Fitting an antibody to the charged helices of SdhE

Acidic, basic and oily side chains lie close together on this mostly helical site, so a binder has to cover the oily ones without stranding the charges beside them. The target was the FAD assembly factor SdhE from Rhodobacterales, and the binder was an antibody Fv. All structures and binding outcomes here were computed predictions, not experimental measurements.

Target sequence: MSGIPYDQLKETPGAHAGETPEHRVKRLAMRSMRRGIKEMDIILTRYADDHLEDMSADELDLYEALLGENDQDLYQWVSGQQDAPEALSELISRIANHMQSR

Starting design: VH: QVQLQESGPGLVKPSETLSLTCTVSGYTIRSGDTWGWIRQPPGKGLEWIGSIFGGRILDYNPSLKTRVTISVDTSKNQFSLKLSSVTAADTAVYYCARGEYLLSLVYGELTLFFDIWGQGTMVTVSS VL: QSALTQPPSASGSPGQSVTISCTGTSSVDISGLAVSWYQQHPGKAPKLMIYEVSIRPSGVPDRFSGSKSGNTASLTVSGLQAEDEADYYCSSSVNSSYVVFGGGTKLTVL

Backbone model:
């Protein structure tokens, strides 16, 4: 069974078959740090630094799907300016709350 | 507890490059951290110079941006400021600071402020 | 010319309340932005007193409070004490990274 089967997710299945969990975490950390807008660089780097190593495989699947979304859309969802897609709503809320808990 | 300490020459000649280092102690610099430089000319107010996030993302005061370089050296747990082509107008106390980002749901925007500051170091530009 | 306007001075007697204003200029409208306040004693580094308009960091007395209405933020120091004599700067960030400061207000305790 590959990743999470979400209709609203823009994941490219199978691209990383055979990858170790350690390599997956490093790859997703790099993707979190390399965004198209500075706001999402900041938000996702902070979240990944604190959470990525503790995510289950299912959580990593959902997070990877989130990383596939457009950065302007992500920022509007995280900042509460637009509603997130249902499949990502809880994760978006956790990311937003992480940026308020300091 | 996190502490910041500026170091570097207190006297710089006109047209040369001002170079300062901020040493971070009690905390190891992470990729999610923000660091800034702020200066204050004698008897005057605070002027933001620039900030760096994750060792890569920079923003600078537009009035200074052509002369400013900020960098992070994680192996030494330090970040640095270089200001080129200095004049007497660059004479100031220079502060390093840790920046903090919060997402304001009230204003729908990521906001930046500085929660920990170094002691400041006086830099005089004089021939 | 500062991007945020503050009165150059303010004063009050011990036990009184003093309010320091911070108003956006034509270059920076703060009605949609968070505001921070810094206290600076002579010869010392600035200290964060308020962030996100009204939140106090740990260790800042509750007699320091902040508010904002439209394009004007306010720092109120109640129960004024001698150690409150200092310079006060407001600050805001624009586009999530560009930082501006007010020109500063010297608070004198009479």
């Amino acid at each position: 069974m590959s990743g999470i089967p979400y209709d609203q997710l823009k994941e490219t299945p199978g691209a990383h078959a055979g990858e170790t969990p350690e390599h997956r975490v490093k790859r997703l950390a790099m993707r979190s740090m390399r965004r198209g807008i500075k706001e999402m660089d900041i938000i996702l780097t902070r979240y990944a630094d604190d959470h990525l190593e503790d995510m289950s495989a299912d959580e990593l699947d959902l997070y990877e799907a989130l990383l596939g979304e457009n950065d302007q859309d992500l920022y509007q969802w995280v900042s509460g300016q637009q509603d997130a897609p249902e499949a990502l709503s809880e994760l978006i809320s956790r990311i937003a709350n992480h940026m308020q808990s300091r | 507890q996190v502490q910041l300490q500026e170091s570097g020459p207190g006297l710089v000649k006109p047209s040369e490059t001002l170079s300062l280092t901020c040493t971070v102690s009690g905390y190891t610099i992470r990729s999610g951290d923000t660091w800034g430089w702020i200066r204050q000319p004698p008897g005057k107010g605070l002027e933001w110079i620039g900030s760096i996030f994750g060792g890569r993302i920079l923003d600078y005061n537009p009035s200074l941006k052509t002369r400013v370089t900020i960098s992070v050296d994680t192996s030494k747990n330090q970040f640095s400021l270089k200001l080129s082509s200095v004049t007497a107008a660059d004479t100031a106390v220079y502060y390093c600071a840790r920046g903090e980002y919060l997402l304001s749901l009230v204003y729908g925007e990521l906001t930046l402020f500085f929660d920990i500051w170094g002691q400041g170091t006086m830099v005089t530009v004089s021939s | 010319q500062s991007a945020l306007t503050q009165p150059p001075s303010a004063s009050g007697s011990p036990g009184q309340s003093v309010t320091i204003s911070c108003t956006g200029t034509s270059s920076v409208d703060i009605s949609g932005l968070a505001v921070s306040w810094y206290q600076q004693h002579p010869g010392k580094a600035p200290k964060l007193m308020i962030y996100e308009v009204s939140i106090r960091p740990s260790g800042v007395p509750d007699r320091f409070s902040g508010s904002k209405s439209g394009n004007t933020a306010s720092l109120t120091v109640s129960g004024l004490q001698a150690e409150d004599e200092a310079d006060y700067y407001c600050s805001s960030s624009v586009n999530s990274s560009y930082v501006v400061f007010g020109g500063g207000t010297k608070l004198t305790v009479l």

Numbering runs sequentially along each chain. H: and L: mark the antibody's heavy and light chains, and unprefixed residues belong to the target. Each step was compared with the parent sequence, the best design up to that point.

1. The first change put lysine in place of H:Arg30, a CDR-H1 residue that formed a salt bridge with Asp50. The modelled interface held level, and the parent sequence stayed. Lysine found no lasting partner, suggesting that this bridge mattered little in the starting design.

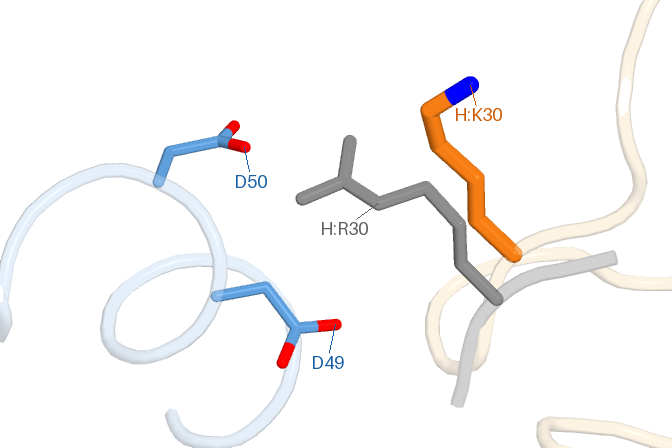
Lysine in place of H:Arg30 near Asp49 and Asp50, with the old side chain gray, the new one orange and target residues blue. In every panel, a dashed line is a polar contact in that particular model; some don't hold up in repeat predictions, and the text doesn't count them.

2. Next came histidine in place of H:Ile57, which lay against Asp41 from CDR-H2, and phenylalanine in place of H:Tyr101, which met Ile42 and Arg46 from CDR-H3. The calculation favored the pair, and both were carried forward. Histidine hydrogen-bonded to Asp41 and also reached Lys38, while phenylalanine kept the tyrosine's contacts. A polar ring plausibly suited the acid better, though neither change was tested alone.

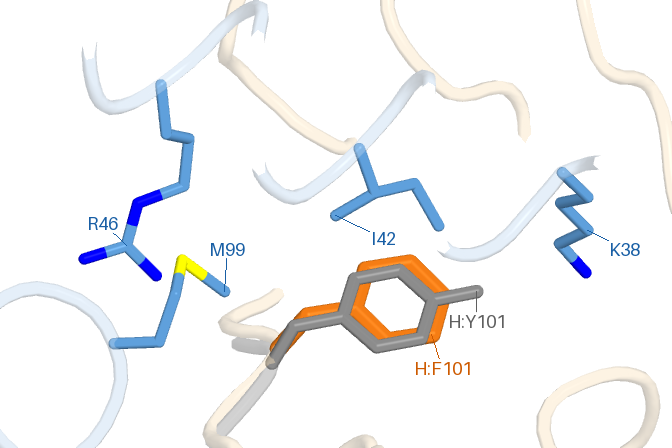
Phenylalanine in place of H:Tyr101, with Lys38, Ile42, Arg46 and Met99.

3. This step tried glutamate in place of H:Arg30, now touching Asp49 and Asp50, and histidine in place of L:Ser96 in CDR-L3, whose backbone bonded to Lys38. The modelled interface deteriorated. Histidine hydrogen-bonded to Glu39, but glutamate had no stable contact. Repulsion from the aspartates may have contributed.

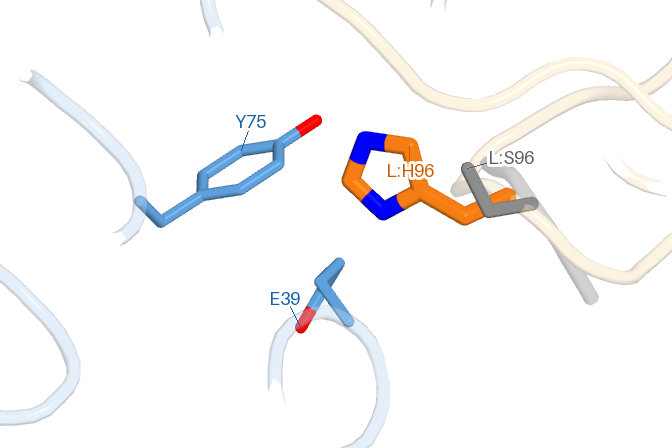
Histidine in place of L:Ser96, near Glu39 and Tyr75.

4. Asparagine went in place of H:Leu110, a CDR-H3 residue resting on Glu39 and Ile42. This was strongly disfavored, and the calculation could not place the antibody reliably. A small polar amide was probably a poor cover for the hydrophobic surface around Ile42.

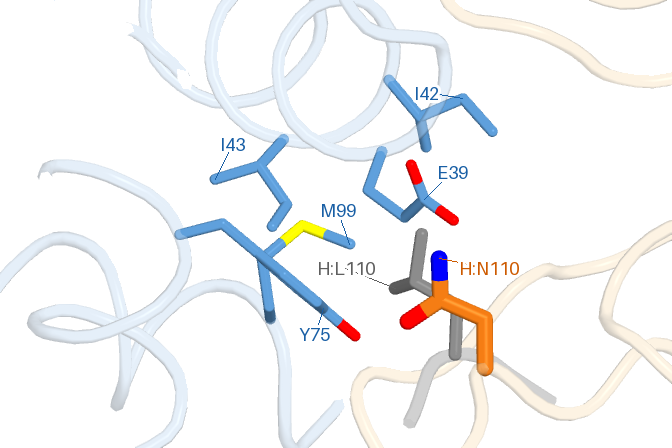
Asparagine in place of H:Leu110, overlaid on the parent's pose beside Glu39, Ile42, Ile43, Tyr75 and Met99.

5. CDR-H2 received valine in place of H:Phe53, which spanned Asp41, Ile42 and Thr45, and serine in place of H:Asp59, the salt-bridge partner of Lys38. The calculation disfavored them. Valine reached only Ile42, and serine lost hold of the target. Reduced packing, the missing charge pair or both could have been responsible.

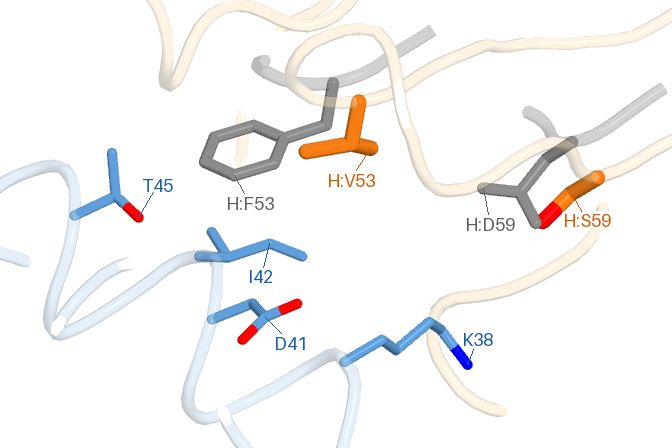
Valine in place of H:Phe53 and serine in place of H:Asp59, with Lys38, Asp41, Ile42 and Thr45.

6. With histidine in place of H:Arg30, the neighbor of Asp49 and Asp50, the modelled interface was essentially unchanged, so the parent sequence remained. Histidine only grazed Asp49. As in step 1, the arginine's bridge appeared dispensable in this setting.

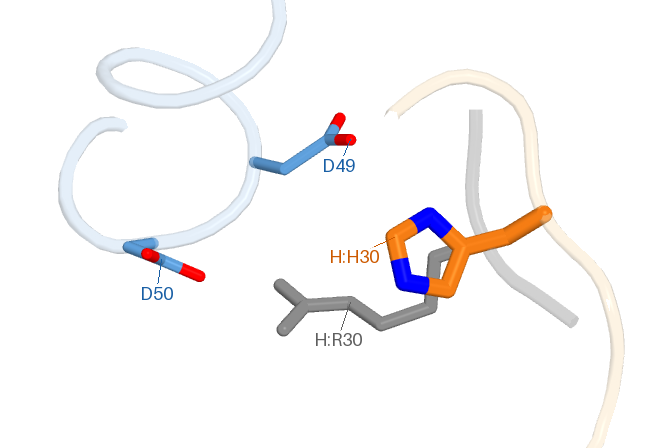
Histidine in place of H:Arg30, beside Asp49 and Asp50.

7. Lysine in place of H:Arg56, which contacted Met33, Asp41 and Thr45, was paired with tyrosine in place of H:Leu103, which nestled among Val78, Ser79, Ala96 and Met99. The modelled interface deteriorated sharply, and the antibody shifted. Lysine merely brushed Arg34. Tyrosine kept a backbone bond to Met99 but lay against Tyr75 and Ser79, perhaps too large for the leucine's niche. Either change could have done the damage.

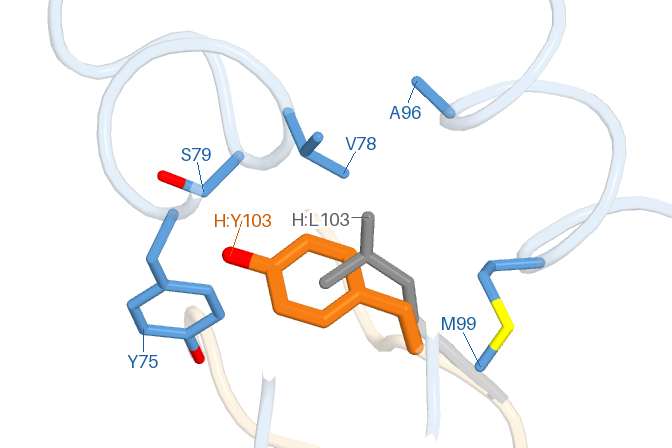
Tyrosine in place of H:Leu103, among Tyr75, Val78, Ser79, Ala96 and Met99.

8. Histidine was placed both at H:Gly32, whose backbone bonded to Asp49, and at H:Phe53, over Asp41, Ile42 and Thr45. The calculation had no real preference, and neither was kept. H:His32 lay along Thr45, Arg46 and Asp49, hydrogen-bonding to the last, while H:His53 retained only Ile42. A gain at one position may have offset a loss at the other.

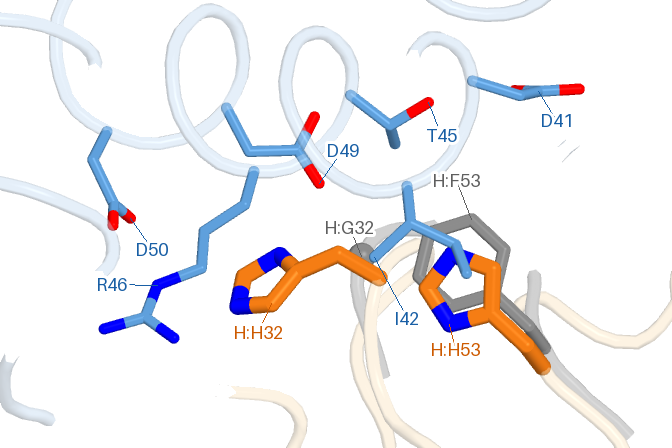
Histidines in place of H:Gly32 and H:Phe53, along Asp41, Ile42, Thr45, Arg46 and Asp49.

9. Isoleucine went in place of both H:Phe53 and H:Leu110, which shared Ile42 and otherwise covered Asp41, Thr45 and Glu39. The pair was heavily disfavored by the calculation. H:Ile53 touched only Ile42, and H:Ile110 moved over to Ile43 and Tyr75. Both remained hydrophobic, so shape was the likelier problem.

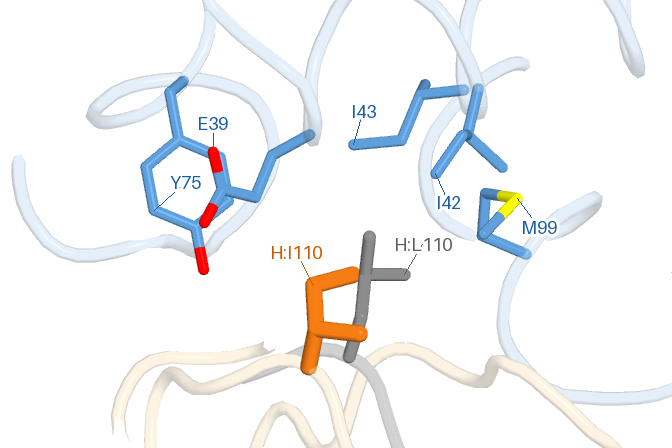
Isoleucine in place of H:Leu110, with Glu39, Ile42, Ile43, Tyr75 and Met99.

10. This step combined lysine in place of H:Arg98, which sat near the like-charged Arg102, with proline in place of L:Ser97, at the fringe of Lys38. The modelled interface deteriorated. Neither new residue made substantial contact, but H:Glu100 lost its salt bridge to Arg102 and H:Leu103 left Ala96. The cost may therefore have been indirect, through a disturbed CDR-H3.

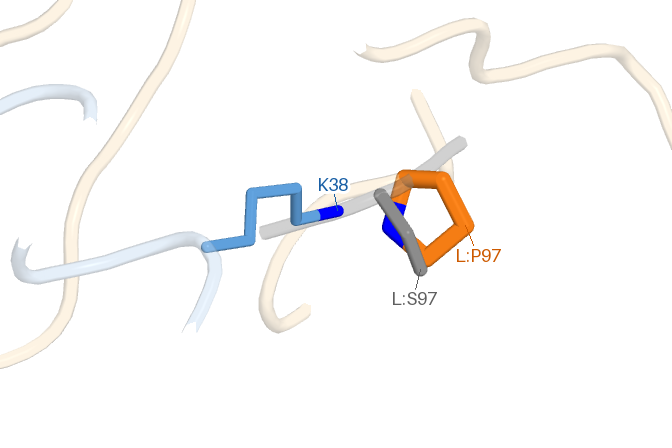
Proline in place of L:Ser97, near Lys38.

11. Lysine in place of H:Arg30, beside Asp49 and Asp50, returned alongside phenylalanine in place of H:Leu110, over Glu39 and Ile42. The calculation disfavored the combination. Lysine again went unpartnered. The ring spread across Glu39, Ile43, Tyr75 and Met99 but left Ile42, and the bridge from H:Glu100 to Arg46 disappeared. Since the lysine had been neutral in an earlier parent, the bulkier ring was the likelier cause.

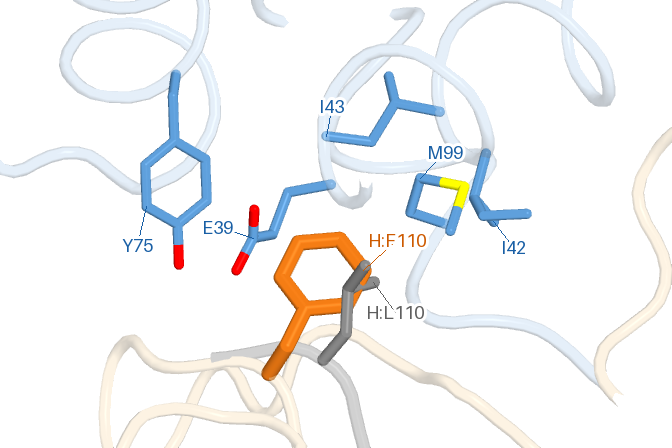
Phenylalanine in place of H:Leu110, among Glu39, Ile42, Ile43, Tyr75 and Met99.

12. The next change was tryptophan in place of H:Glu100, the CDR-H3 acid that bridged Arg46 and Arg102. The modelled interface deteriorated severely, leaving no trustworthy binding arrangement. A large neutral ring presumably could not stand in for a carboxylate between positive charges.

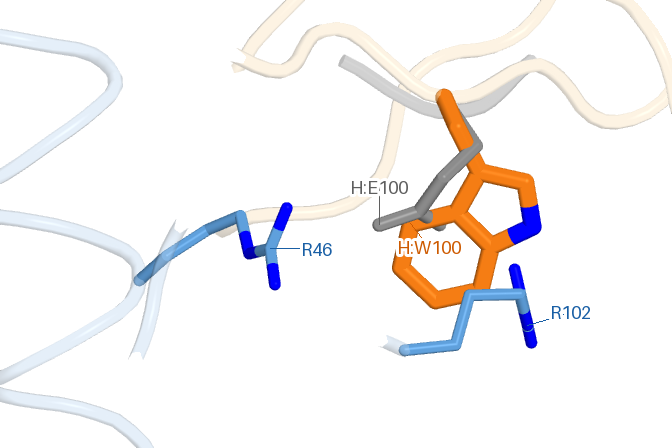
Tryptophan in place of H:Glu100, overlaid on the parent's pose with Arg46 and Arg102.

13. Methionine in place of H:Glu109, which skimmed Tyr75, came with histidine in place of H:Leu110, on Glu39 and Ile42. This variant was disfavored by the calculation. Methionine settled against Tyr75, Ser79 and Gln81, and histidine kept Glu39 while hydrogen-bonding to Tyr75. These gains may not have repaid the lost packing on Ile42.

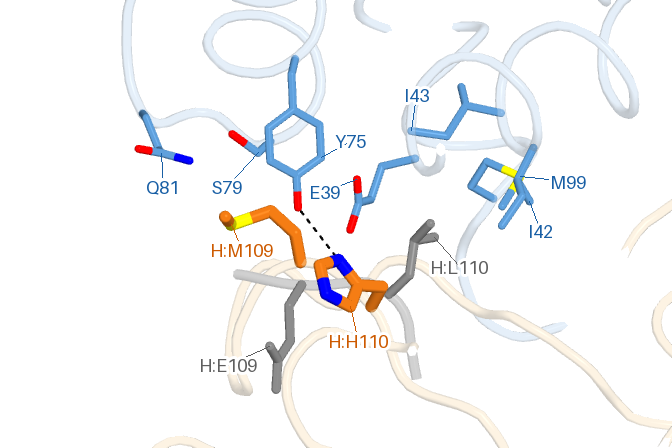
Methionine in place of H:Glu109 and histidine in place of H:Leu110, near Glu39, Ile42, Tyr75, Ser79 and Gln81.

14. CDR-H3 took valine in place of H:Leu102, which leaned on Ser101, and leucine in place of H:Gly108, only faintly touching Tyr75 and Gln81. The modelled interface improved, and both entered the parent sequence. Valine just brushed Met99, whereas leucine packed against Gln81 and bonded to it through the backbone. H:Leu110 also regained a backbone bond to Tyr75. Filling the space beside Gln81 was a plausible benefit, though the pairing left the credit uncertain.

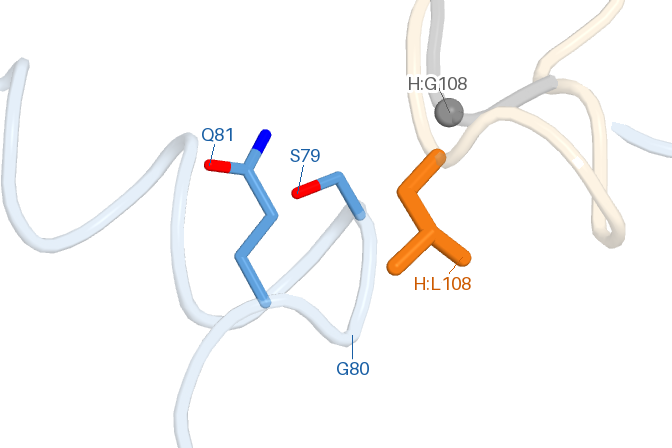
Leucine in place of H:Gly108, beside Ser79, Gly80 and Gln81.

15. Tyrosine was tried in place of H:Ser31, a CDR-H1 residue hydrogen-bonded to Asp49. The calculation favored it, and it was carried forward. The ring lay on Met33 and Thr45. Earlier hydrogen bonds to Asp49 gave way, but H:Arg30 now formed salt bridges with both Asp49 and Asp50. The added packing and charge pairing probably outweighed the losses.

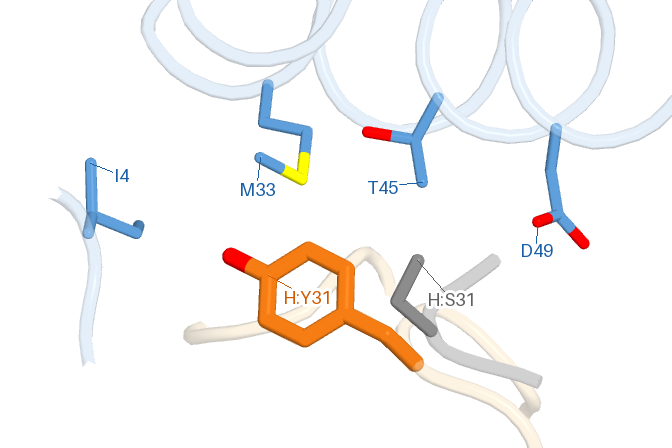
Tyrosine in place of H:Ser31, with Ile4, Met33, Thr45 and Asp49.

16. Glutamine in place of H:Tyr31, on Met33 and Thr45, accompanied arginine in place of H:Glu100, the partner of Arg46 and Arg102. The modelled interface deteriorated greatly. Glutamine kept only Met33, and the new arginine faced the like charge of Arg46. Charge reversal was a likely cause, consistent with step 12, although losing the ring could also have hurt.

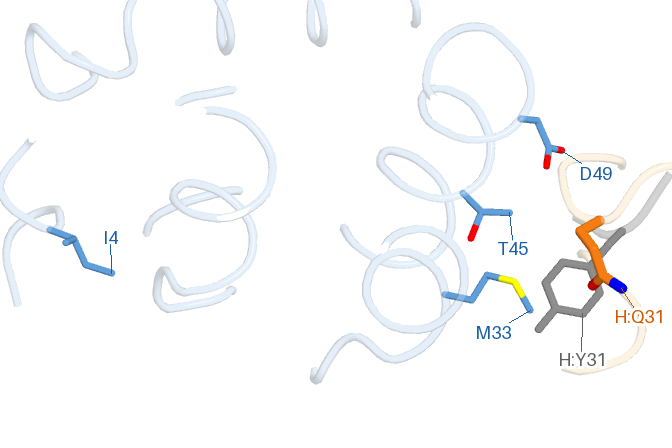
Glutamine in place of H:Tyr31, near Ile4, Met33, Thr45 and Asp49.

17. Serine went in place of H:Arg30, which bridged Asp49 and Asp50. The calculation strongly disfavored it. Serine scarcely reached Asp49, and light-chain hydrogen bonds to Lys38 and Glu39 were lost too. Lysine and histidine had been tolerated in earlier parents, so the arginine may have mattered more once it was paired with Asp49 as well.

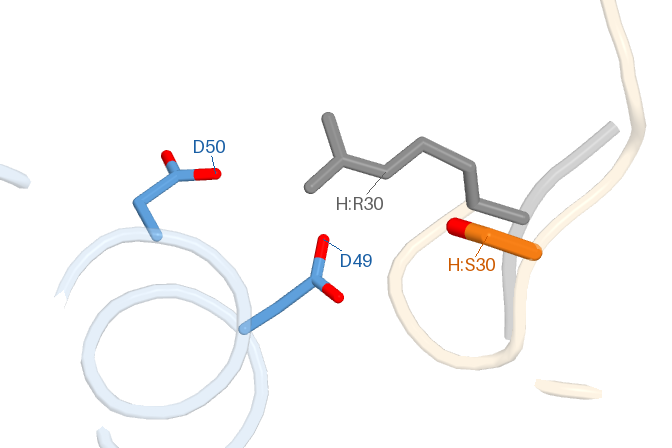
Serine in place of H:Arg30, beside Asp49 and Asp50.

18. Tryptophan went in place of both H:Val102, in light contact with Met99 and Gln100, and H:Leu105, which rested on Gln100. The modelled interface deteriorated substantially. Both rings lay against Gln100, while H:Tyr31 lost Thr45 and L:Asn95 lost Lys38. The extra bulk may have unsettled the wider fit, but the local contacts did not explain so large a drop.

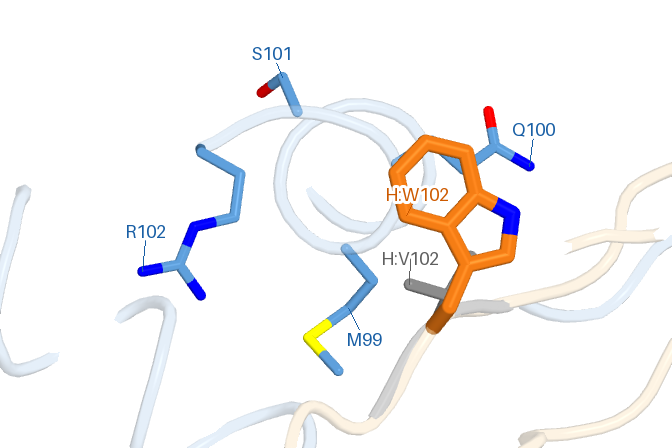
Tryptophan in place of H:Val102, with Met99, Gln100, Ser101 and Arg102.

The best design was the one from step 15, carrying H:Tyr31, H:His57, H:Phe101, H:Val102 and H:Leu108. Its interface was confidently modelled and far more favored than that of the starting design.

Final design: VH: QVQLQESGPGLVKPSETLSLTCTVSGYTIRYGDTWGWIRQPPGKGLEWIGSIFGGRHLDYNPSLKTRVTISVDTSKNQFSLKLSSVTAADTAVYYCARGEFVLSLVYLELTLFFDIWGQGTMVTVSS VL: QSALTQPPSASGSPGQSVTISCTGTSSVDISGLAVSWYQQHPGKAPKLMIYEVSIRPSGVPDRFSGSKSGNTASLTVSGLQAEDEADYYCSSSVNSSYVVFGGGTKLTVL

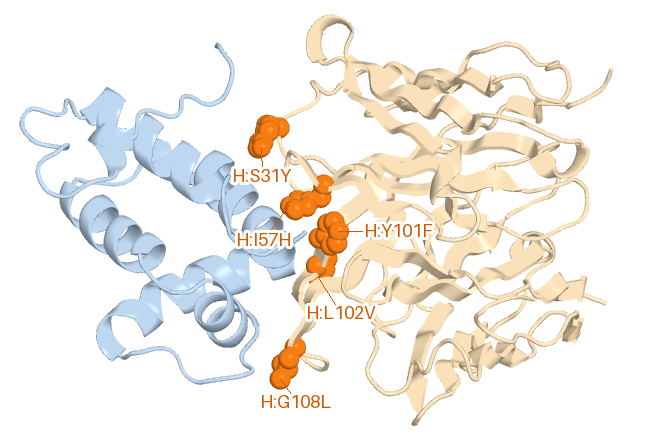
The final complex, with the target pale blue, the binder pale orange and side chains that differ from the start as orange spheres.

For this target, the predictions favor hydrophobic residues of the right shape, bordered by matching charges. The clearest support is for leucine at H:110 over Ile42, glutamate at H:100 between Arg46 and Arg102, tyrosine at H:31 on Met33 and Thr45, and, alongside that tyrosine, arginine at H:30 facing Asp49 and Asp50.

Paired changes give more tentative support to leucine at H:103 among Val78, Ala96 and Met99, leucine at H:108 beside Gln81, a ring at H:53 on Ile42, histidine at H:57 by Asp41, and aspartate at H:59 opposite Lys38. The calculations argue against polar or differently shaped residues at H:110, removing or reversing the charge at H:100, and crowding Gln100 with tryptophans. Added contacts were often disfavored when they came at the expense of existing packing or salt bridges.